The nanobody in this run covered a mostly helical face of a chemoreceptor zinc-binding domain-containing protein from Pseudomonadota, where hydrophobic side chains lie beside acidic and polar ones. All structures and binding effects described here came from computer modelling, with nothing measured at the bench.

Target sequence: MNKADLLRVTRKAKSSHIRWRAYAQALVAGLDVPVDNAPVSHLSCGFGKWYYGEGARHLGHLDVYRNIETPHEILHDIYGCIHALIDDGKTEAATPMLEQLIGVSRTLLDAIQLLDREVMAMPDRHFPDHAAIHAGHMAEIPAGSSGFRALQAKAR

Starting nanobody: EVQLQASGGGFVQPGGSLRLSCAASGSTFNILLIGWFRQAPGKEREFVSAISTTTSGKSYYADSVKGRFTISRDNSKNTVYLQMNSLRAEDTATYYCAPAGYPFDGVKYDYWGQGTQVTVSS

Predicted complex (target, then binder):
């Protein structure tokens, strides 16, 4: 992945994870939120797949990258707790957890912003996929799915 | 209303251990996660660890403390503990306990209390 591709992934991750507040609010209001739109596991969302795959291979040495893991996991776990309480008809217990989800969402977005700033400050030559490999199978596409493809492209 | 009070800090040599306590007074039924945070002079407050107040008791750790710190809780005493092992100079800070989502809103100063000082030095 070149620098522009990595910045696209981090910026997509910010925009997609802002929506998790709205998903939680919808659940508490008694509205349906399809599971495909809001995967409960942090490993199953598009960012999570990239984070534990291609992202880790390229950026896993950075402190700002590793600091994303815990708030990302906590955000999904709070959402999962809200979802389970609503499924059990316990809306009153779920409502106060929205405030904790909002706080963790801000922590996660701040952590992703620090990564975005660090990537932006790096010269393009620091990214091994600067140009030539970008044309290959590893140069996929929209941020939401980028992690899956790279893991399977190894020469086997 | 809930108040969280951190205690158990002290002076310790590198490689040493301390156990911090976070005692809750009042009802904690609205708090899903109780977390430990730390702040060194001139630095921003940072997340250290959190534990779920649900029956699962799931624990979370910042990368910098994984394998060295263990969070736990005792519901009968309404208390959360942070066992800190293999302490390093960079762990020197004032440690606070709070609901995990609040530290970044800046809204409830009284949740942070006085904190407890941990100093790791030769």
């Amino acid at each position: 992945m070149n620098k522009a591709d990595l910045l696209r992934v981090t910026r997509k991750a910010k925009s997609s994870h802002i929506r998790w507040r709205a998903y939680a609010q919808a659940l508490v209001a008694g509205l349906d939120v399809p599971v495909d739109n809001a995967p409960v596991s942090h490993l199953s969302c598009g960012f999570g797949k990239w984070y534990y795959g291609e992202g880790a291979r390229h950026l896993g040495h950075l402190d700002v990258y590793r600091n994303i893991e815990t708030p990302h996991e906590i955000l999904h776990d709070i959402y999962g707790c809200i979802h389970a309480l609503i499924d059990d008809g316990k809306t009153e217990a779920a409502t106060p957890m929205l405030e904790q989800l909002i706080g963790v969402s801000r922590t996660l977005l701040d952590a992703i912003q620090l990564l975005d700033r660090e990537v932006m400050a790096m010269p393009d030559r620091h990214f091994p996929d600067h140009a030539a490999i970008h044309a290959g199978h590893m140069a996929e596409i929209p941020a939401g799915s980028s992690g899956f493809r790279a893991l399977q492209a190894k020469a086997r | 209303e809930v108040q969280l009070q951190a205690s158990g800090g002290g002076f310790v040599q590198p490689g040493g251990s301390l156990r911090l306590s976070c005692a809750a007074s009042g009802s904690t039924f609205n708090i899903l996660l109780i977390g430990w945070f730390r702040q060194a002079p001139g630095k921003e407050r940072e997340f250290v660890s959190a534990i779920s107040t649900t029956t699962s008791g799931k624990s979370y750790y910042a990368d910098s403390v994984k394998g060295r710190f263990t969070i736990s809780r005792d519901n009968s005493k309404n208390t959360v503990y942070l066992q800190m092992n293999s302490l390093r100079a960079e762990d020197t800070a004032t440690y606070y306990c709070a609901p995990a989502g609040y530290p970044f809103d800046g809204v409830k100063y009284d949740y942070w209390g006085q904190g407890t000082q941990v100093t790791v030095s030769s």

Each chain is numbered sequentially, without an antibody numbering scheme. A script chose the mutations, always in the binder, and each round was compared with the working design, meaning the best so far.

Round 1 paired p.Lys58Tyr with p.Asp105Trp. In CDR2, Lys58 had formed salt bridges with target Glu73 and Asp77, while Asp105 in CDR3 had no steady partner. The variant ranked worse and could not be docked with confidence. Losing a positive charge beside those acids was a plausible cause, though the bulky tryptophan may have contributed.

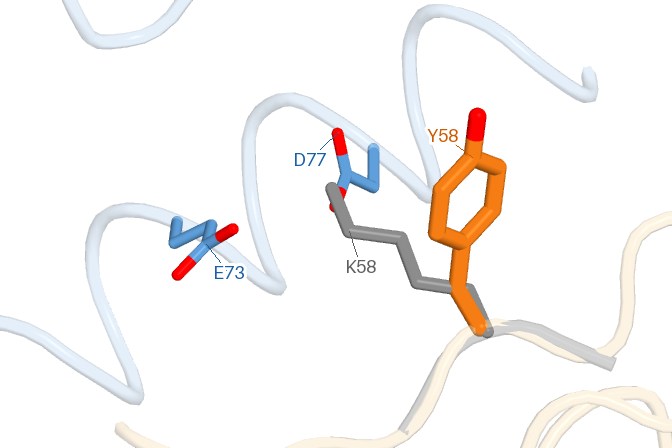
Position 58 is shown for p.Lys58Tyr beside target Glu73 and Asp77, with the old side chain gray, the new one orange and target residues blue. Here and below, any dashes link polar atoms that lie close in one sampled model; the text counts only contacts that most of the models share.

Round 2 tried p.Asn30Ile and p.Thr54Asn. Asn30 in CDR1 had rested against target Pro96, and Thr54 in CDR2 had no regular contact. Computed binding stayed about level. In a shifted pose, Ile30 met target Leu85 and Met97, and Asn54 hydrogen-bonded to target Asp77. Binder Lys58 lost its bridge to that aspartate, so gains and losses may have cancelled.

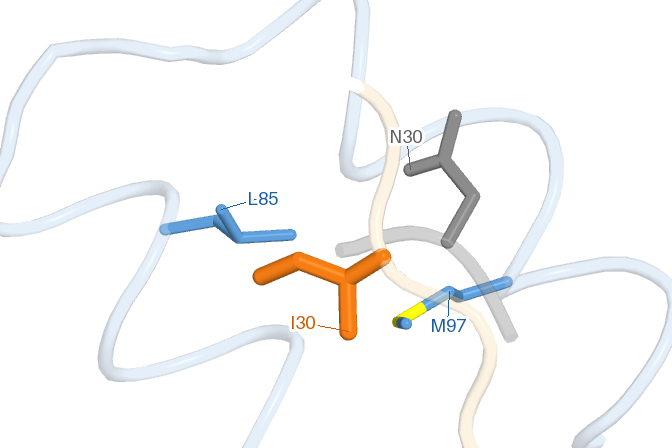
An overlay shows p.Asn30Ile with target Leu85 and Met97.

In round 3 came p.Leu32Ile and p.Pro103Leu. Leu32 in CDR1 had lain against target Ile78, Cys81 and Met97, with a backbone hydrogen bond to target Gln100; Pro103 in CDR3 made no steady contact. The ranking hardly moved. Ile32 kept only packing against Gln100 and Leu103 found no partner, but the pose shifted and binder Phe104 reached target Pro71, perhaps compensating.

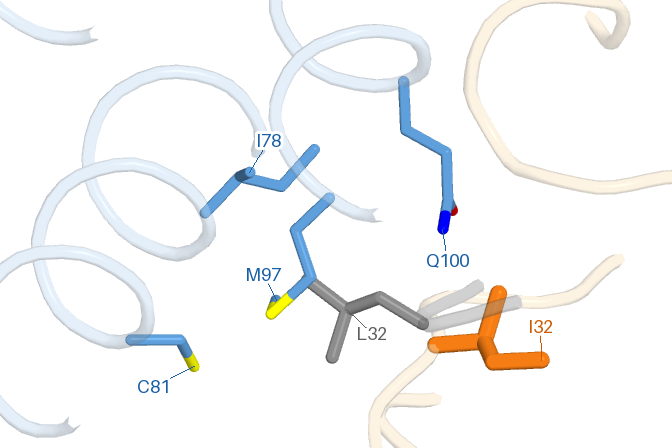
Here p.Leu32Ile appears among target Ile78, Cys81, Met97 and Gln100.

Round 4 combined p.Asn30Ile, p.Leu32Gly and p.Ala100Gly. Asn30 had touched target Pro96, Leu32 had covered the hydrophobic patch around target Ile78, and binder Ala100 in CDR3 had no lasting contact. Computed binding went down, and no reliable pose emerged. The glycines may have removed packing and loosened the loops together.

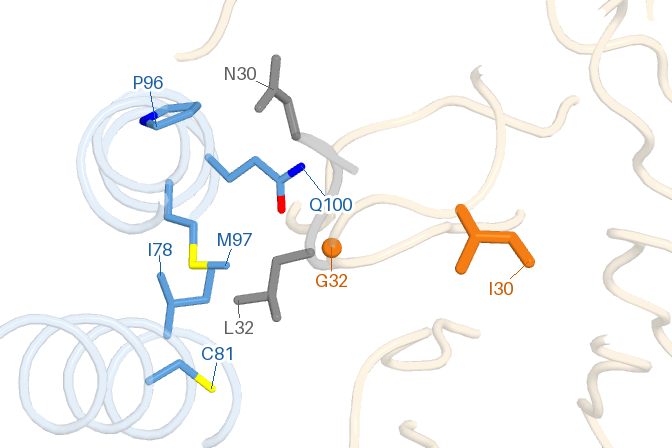
An overlay places p.Leu32Gly and p.Asn30Ile near target Ile78, Cys81, Pro96, Met97 and Gln100.

Round 5 introduced p.Thr55Gly in CDR2, with p.Pro103Glu and p.Lys108Glu in CDR3. None of the old residues had touched the target consistently. This version ranked worse, and its placement was uncertain. The contacts did not explain why, although altered loop shape or extra negative charge was possible.

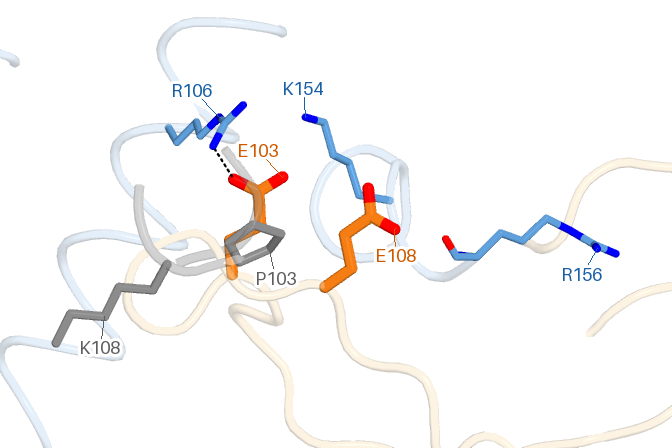
The mutations p.Pro103Glu and p.Lys108Glu are drawn with target Arg106, Lys154 and Arg156.

Round 6 made p.Pro99Ile and p.Asp105Glu, both in CDR3. Pro99 had only grazed target Gln100, and Asp105 had no steady partner. Down went computed binding, with no trustworthy pose. Proline restricts the backbone, so it may have been shaping the loop despite touching so little.

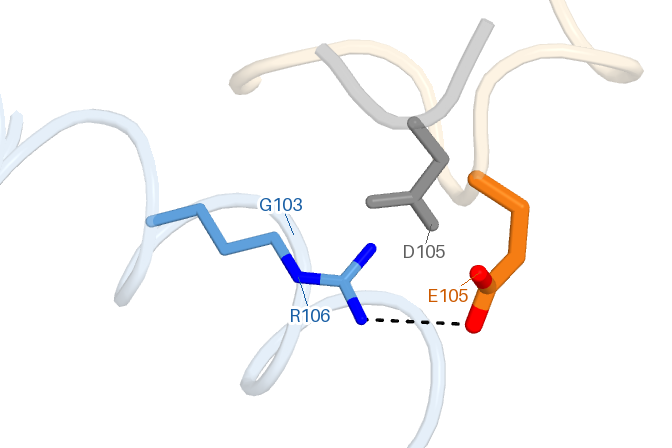
This view shows p.Asp105Glu near target Gly103 and Arg106.

For round 7 the mutations were p.Leu33Ser and p.Phe104Gln. Leu33 in CDR1 had packed against target Ile74 and Ile78 and bonded to target Gln100 through its backbone; Phe104 had no regular contact. The pair ranked worse and left the docking unresolved. A small polar serine would probably cover those isoleucines poorly, though the loss of phenylalanine could also have mattered.

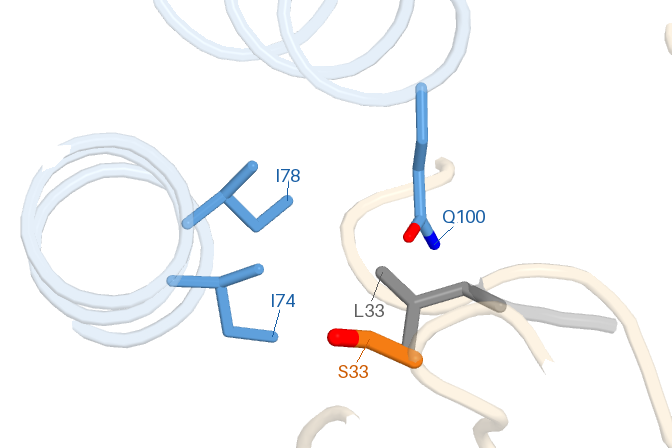
Target Ile74, Ile78 and Gln100 are shown around p.Leu33Ser.

Round 8 brought together p.Leu32Ile, p.Thr55Glu and p.Ala100Gly. Of the old residues, only Leu32 had engaged the target steadily, at Ile78, Cys81, Met97 and Gln100. Computed binding was essentially unchanged. Ile32 kept all but the Cys81 contact, Glu55 found no partner, and Gly100 brushed target Val104. The similar hydrophobic side chain apparently did much of leucine's job.

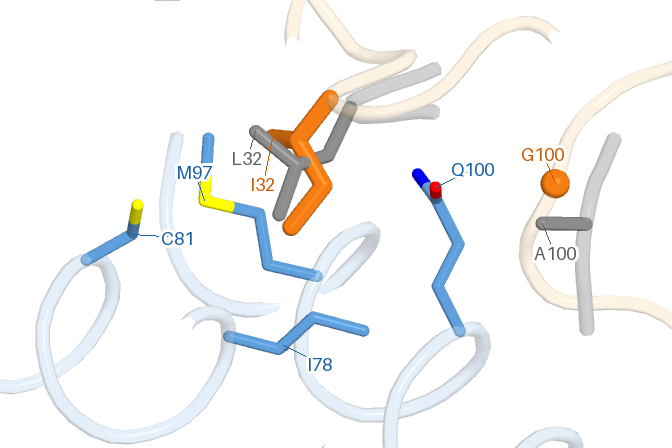
The mutations p.Leu32Ile and p.Ala100Gly appear with target Ile78, Cys81, Met97 and Gln100.

Round 9 tested p.Leu32Tyr with p.Asp105Glu, again replacing the leucine on the target's Ile78 patch and an aspartate without a partner. It ranked about the same. Tyr32 kept leucine's contacts and added target Asp77, and Glu105 formed a salt bridge with target Arg106, but the pose shifted and binder Leu33 lost Ile78. Since Glu105 was tolerated here, the proline replacement became the likelier culprit in round 6.

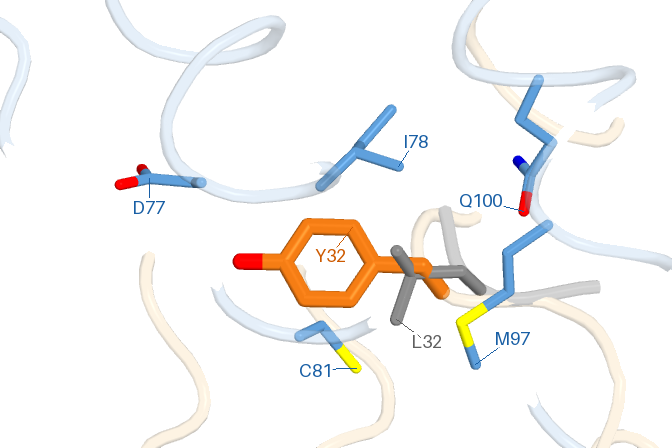
Shown is p.Leu32Tyr against target Asp77, Ile78, Cys81, Met97 and Gln100.

Round 10 changed CDR3 with p.Pro99Asn and p.Tyr102Lys. Pro99 had lightly touched target Gln100, and Tyr102 had just reached target Glu99. Computed binding went down, and the model gave no dependable complex. That fitted a structural role for the proline, but the tyrosine's share could not be separated.

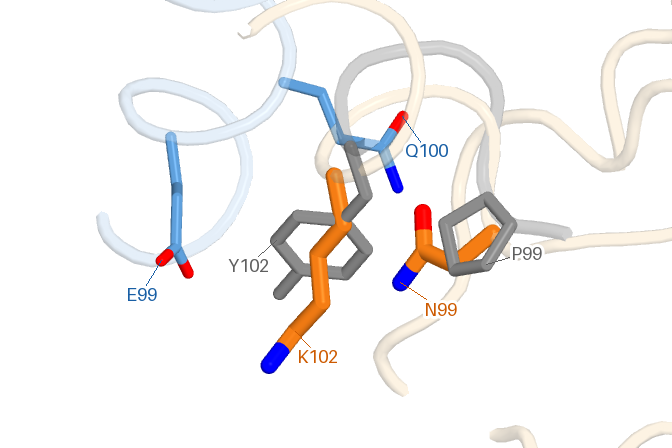
An overlay shows p.Tyr102Lys and p.Pro99Asn near target Glu99 and Gln100.

Round 11 rewrote part of CDR1 with p.Asn30Ile, p.Ile31Tyr and p.Leu32Gly. Asn30 had sat on target Pro96, Ile31 had skimmed target Gln100, and Leu32 had covered target Ile78, Cys81 and Met97. Computed binding went up sharply, and this became the working design. Ile30 now packed against target Ala93 and Pro96, Tyr31 lay on Pro96 and Gln100, and Gly32 kept the backbone bond to Gln100.

The pose also shifted. Binder Ala100 gained a backbone bond to target Gln100, binder Thr54 reached target Asp77 and binder Tyr102 reached target Thr70, while binder Lys58 lost its Asp77 bridge. Round 4 had shared Ile30 and Gly32, so the difference lay in adding Tyr31, keeping Ala100, or both. Perhaps glycine made room for the loop to reseat while the aromatic ring supplied new packing.

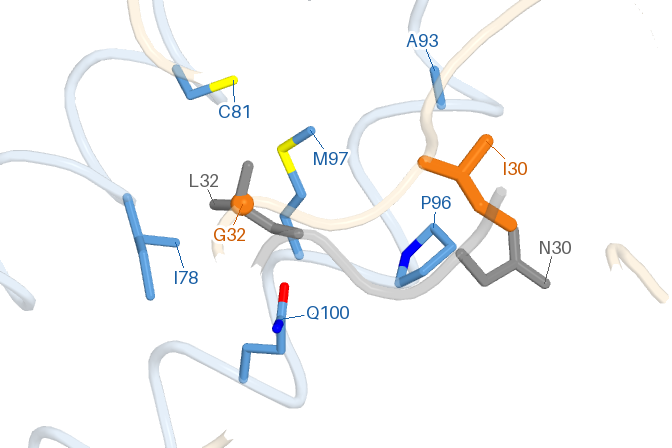
The mutations p.Leu32Gly and p.Asn30Ile are drawn with target Ile78, Cys81, Ala93, Pro96, Met97 and Gln100.

Round 12 applied p.Tyr31Phe and p.Leu33Glu. Tyr31 had lain on target Pro96 and Gln100, and Leu33 had contacted target Ile74 and bonded to Gln100 through its backbone. The result ranked far worse, without a credible pose. A charge against the hydrophobic isoleucine seemed more disruptive than a missing hydroxyl, though neither was tested alone.

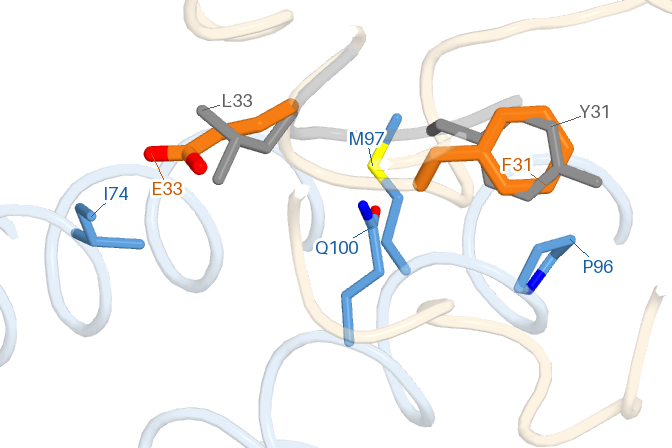
An overlay shows p.Leu33Glu and p.Tyr31Phe beside target Ile74, Pro96, Met97 and Gln100.

Round 13 consisted of p.Phe29Tyr, p.Ser52Arg and p.Lys58Asn. Phe29 in CDR1 had grazed target Met97, Ser52 in CDR2 had grazed target Asp77, and Lys58 had bridged to target Glu73. Computed binding went down steeply and the docking became unreliable. Arginine may have been too large for the serine's space, and position 58 had again lost its charge.

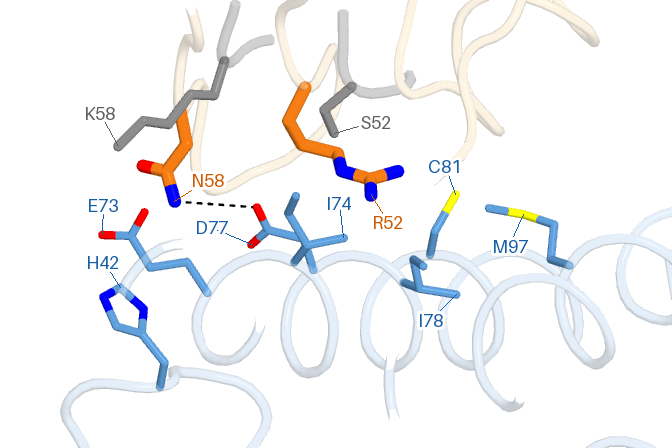
Here p.Ser52Arg and p.Lys58Asn appear with target His42, Glu73, Ile74, Asp77, Ile78, Cys81 and Met97.

Round 14 used p.Tyr31Leu and p.Leu33Tyr, replacing the ring on target Pro96 and Gln100 and the leucine on target Ile74. It ranked worse. Tyr33 added packing against target Asp77 and Ile78, plus a hydrogen bond to Asp77, but Leu31 made only glancing contacts. As the pose moved, binder Ile30 left target Ala93 and Pro96, and binder Gly32 lost its Gln100 bond. The gains at position 33 apparently did not repay the unseating of the neighboring residues.

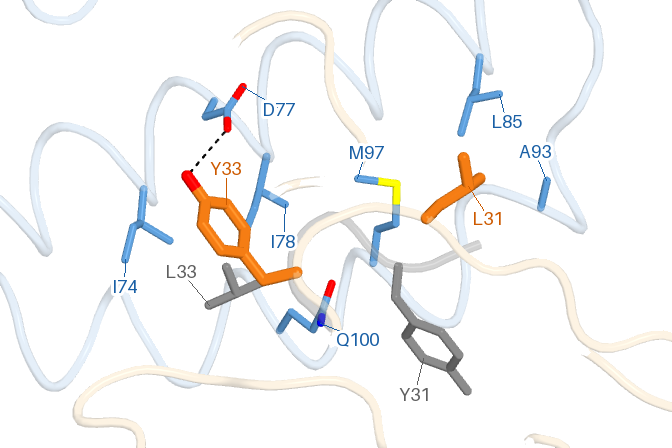
An overlay shows p.Leu33Tyr and p.Tyr31Leu with target Ile74, Asp77, Ile78, Leu85, Ala93, Met97 and Gln100.

In round 15 the mutations were p.Pro99His and p.Pro103Gln. Pro99 had brushed target Gln100, and Pro103 had rested on target Thr107. A large drop in computed binding followed, with no convincing pose. Removing both prolines may have left CDR3 too flexible.

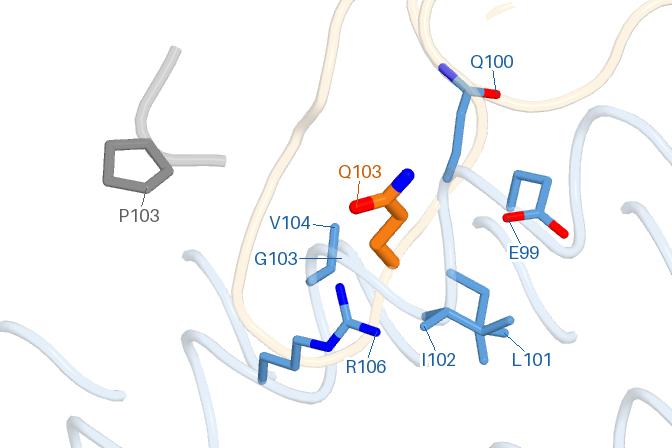
An overlay places p.Pro103Gln beside the target stretch from Glu99 to Val104, along with Arg106.

Round 16 paired p.Phe29Met with p.Lys58Arg. Phe29 had only skimmed target Met97, while Lys58 had packed against target Glu73 and formed a salt bridge with it. The variant ranked better and took over as the working design. Met29 remained marginal, whereas Arg58 lay against Glu73, bridged to target Asp77 and hydrogen-bonded to target His42. Arginine keeps the charge and offers more hydrogen-bond donors, making it the likelier contributor, though it was not isolated.

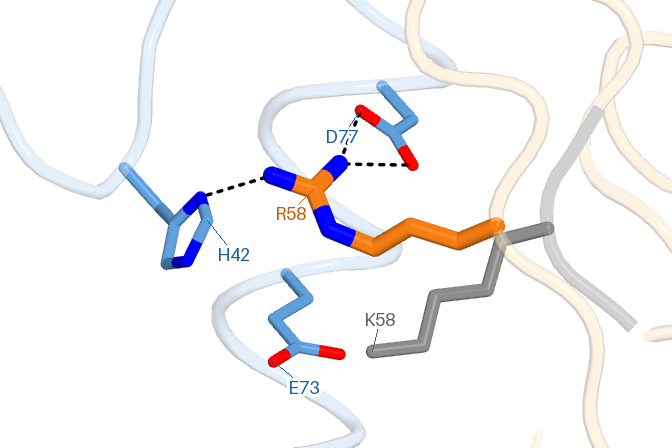
Target His42, Glu73 and Asp77 are drawn around p.Lys58Arg.

Round 17 tried p.Thr54Asn and p.Val107Thr. Thr54 had packed against target Asp77 and Cys81, and Val107 in CDR3 had no steady contact. Computed binding went up, and both mutations were carried forward. Asn54 gave up Cys81 but hydrogen-bonded to Asp77, while binder Thr107 still had no regular partner. An amide suits a carboxylate, but the same asparagine had brought no net gain in round 2, so any benefit probably depended on context.

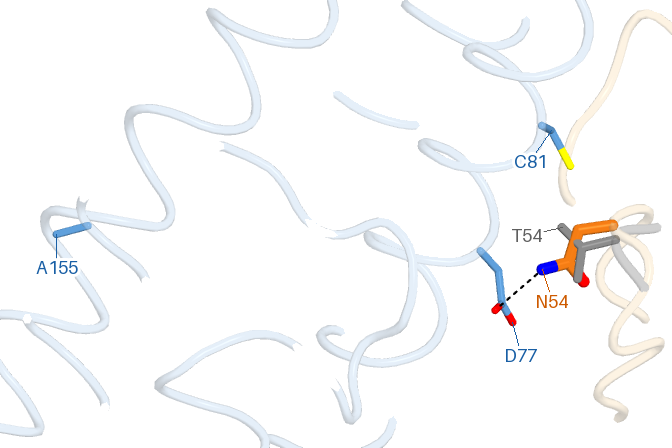
This close-up shows p.Thr54Asn with target Asp77, Cys81 and Ala155.

Round 18 combined p.Pro103Leu and p.Tyr109Val in CDR3. Pro103 had lightly touched target Thr107, and Tyr109 had grazed target Gln100. The design ranked far worse. Leu103 reached target Ala155 and Val109 had no steady contact, while the pose shifted and binder Ile30 and Tyr31 both left target Pro96. Losing that CDR1 packing was a likely cause. Leu103 had been tolerated in round 3, which pointed to Val109 or the changed background.

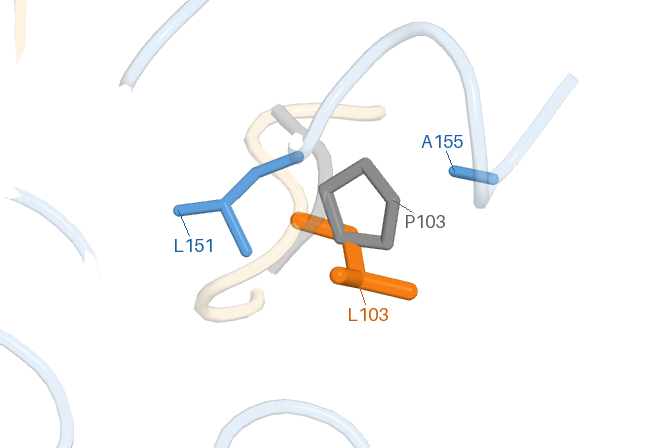
An overlay shows p.Pro103Leu near target Leu151 and Ala155.

The best design overall came from round 17. It had a confidently modelled interface and ranked far better than the start, carrying p.Phe29Met, p.Asn30Ile, p.Ile31Tyr, p.Leu32Gly, p.Thr54Asn, p.Lys58Arg and p.Val107Thr.

Its sequence: EVQLQASGGGFVQPGGSLRLSCAASGSTMIYGLIGWFRQAPGKEREFVSAISTNTSGRSYYADSVKGRFTISRDNSKNTVYLQMNSLRAEDTATYYCAPAGYPFDGTKYDYWGQGTQVTVSS

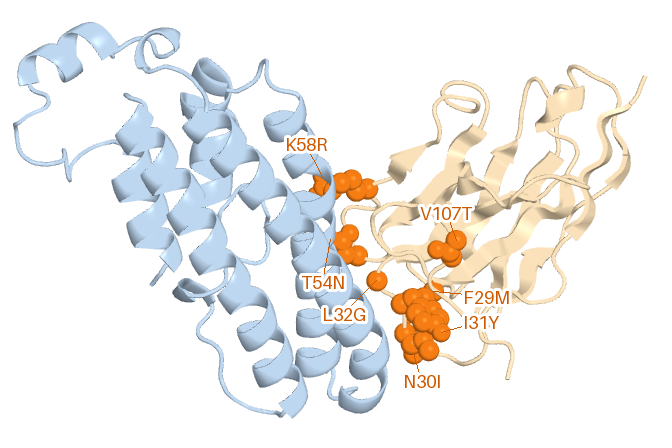
The whole final complex is shown with the target pale blue, the binder pale orange and the side chains that differ from the start as orange spheres.

For this target, the predictions favored a binder with hydrophobic Ile30 and aromatic Tyr31 over target Ala93, Pro96 and Gln100, accompanied by a small Gly32. Target Gln100 was a hub for backbone hydrogen bonds from binder Gly32, Leu33 and Ala100. Target Asp77 was best served by hydrogen-bond donors at binder positions 52 and 54 and a positive side chain, preferably arginine, at 58. Around target Thr70, Pro71 and Ile74, the favored cover was hydrophobic or aromatic, supplied by binder Leu33, framework Tyr60, Tyr102 and Phe104.

The predictions argued against a polar or charged residue at binder position 33, removing the charge at 58, replacing Pro99, or making changes that pulled CDR1 off target Pro96. Every mutation was tested in company, so these preferences apply most safely to the combinations tried.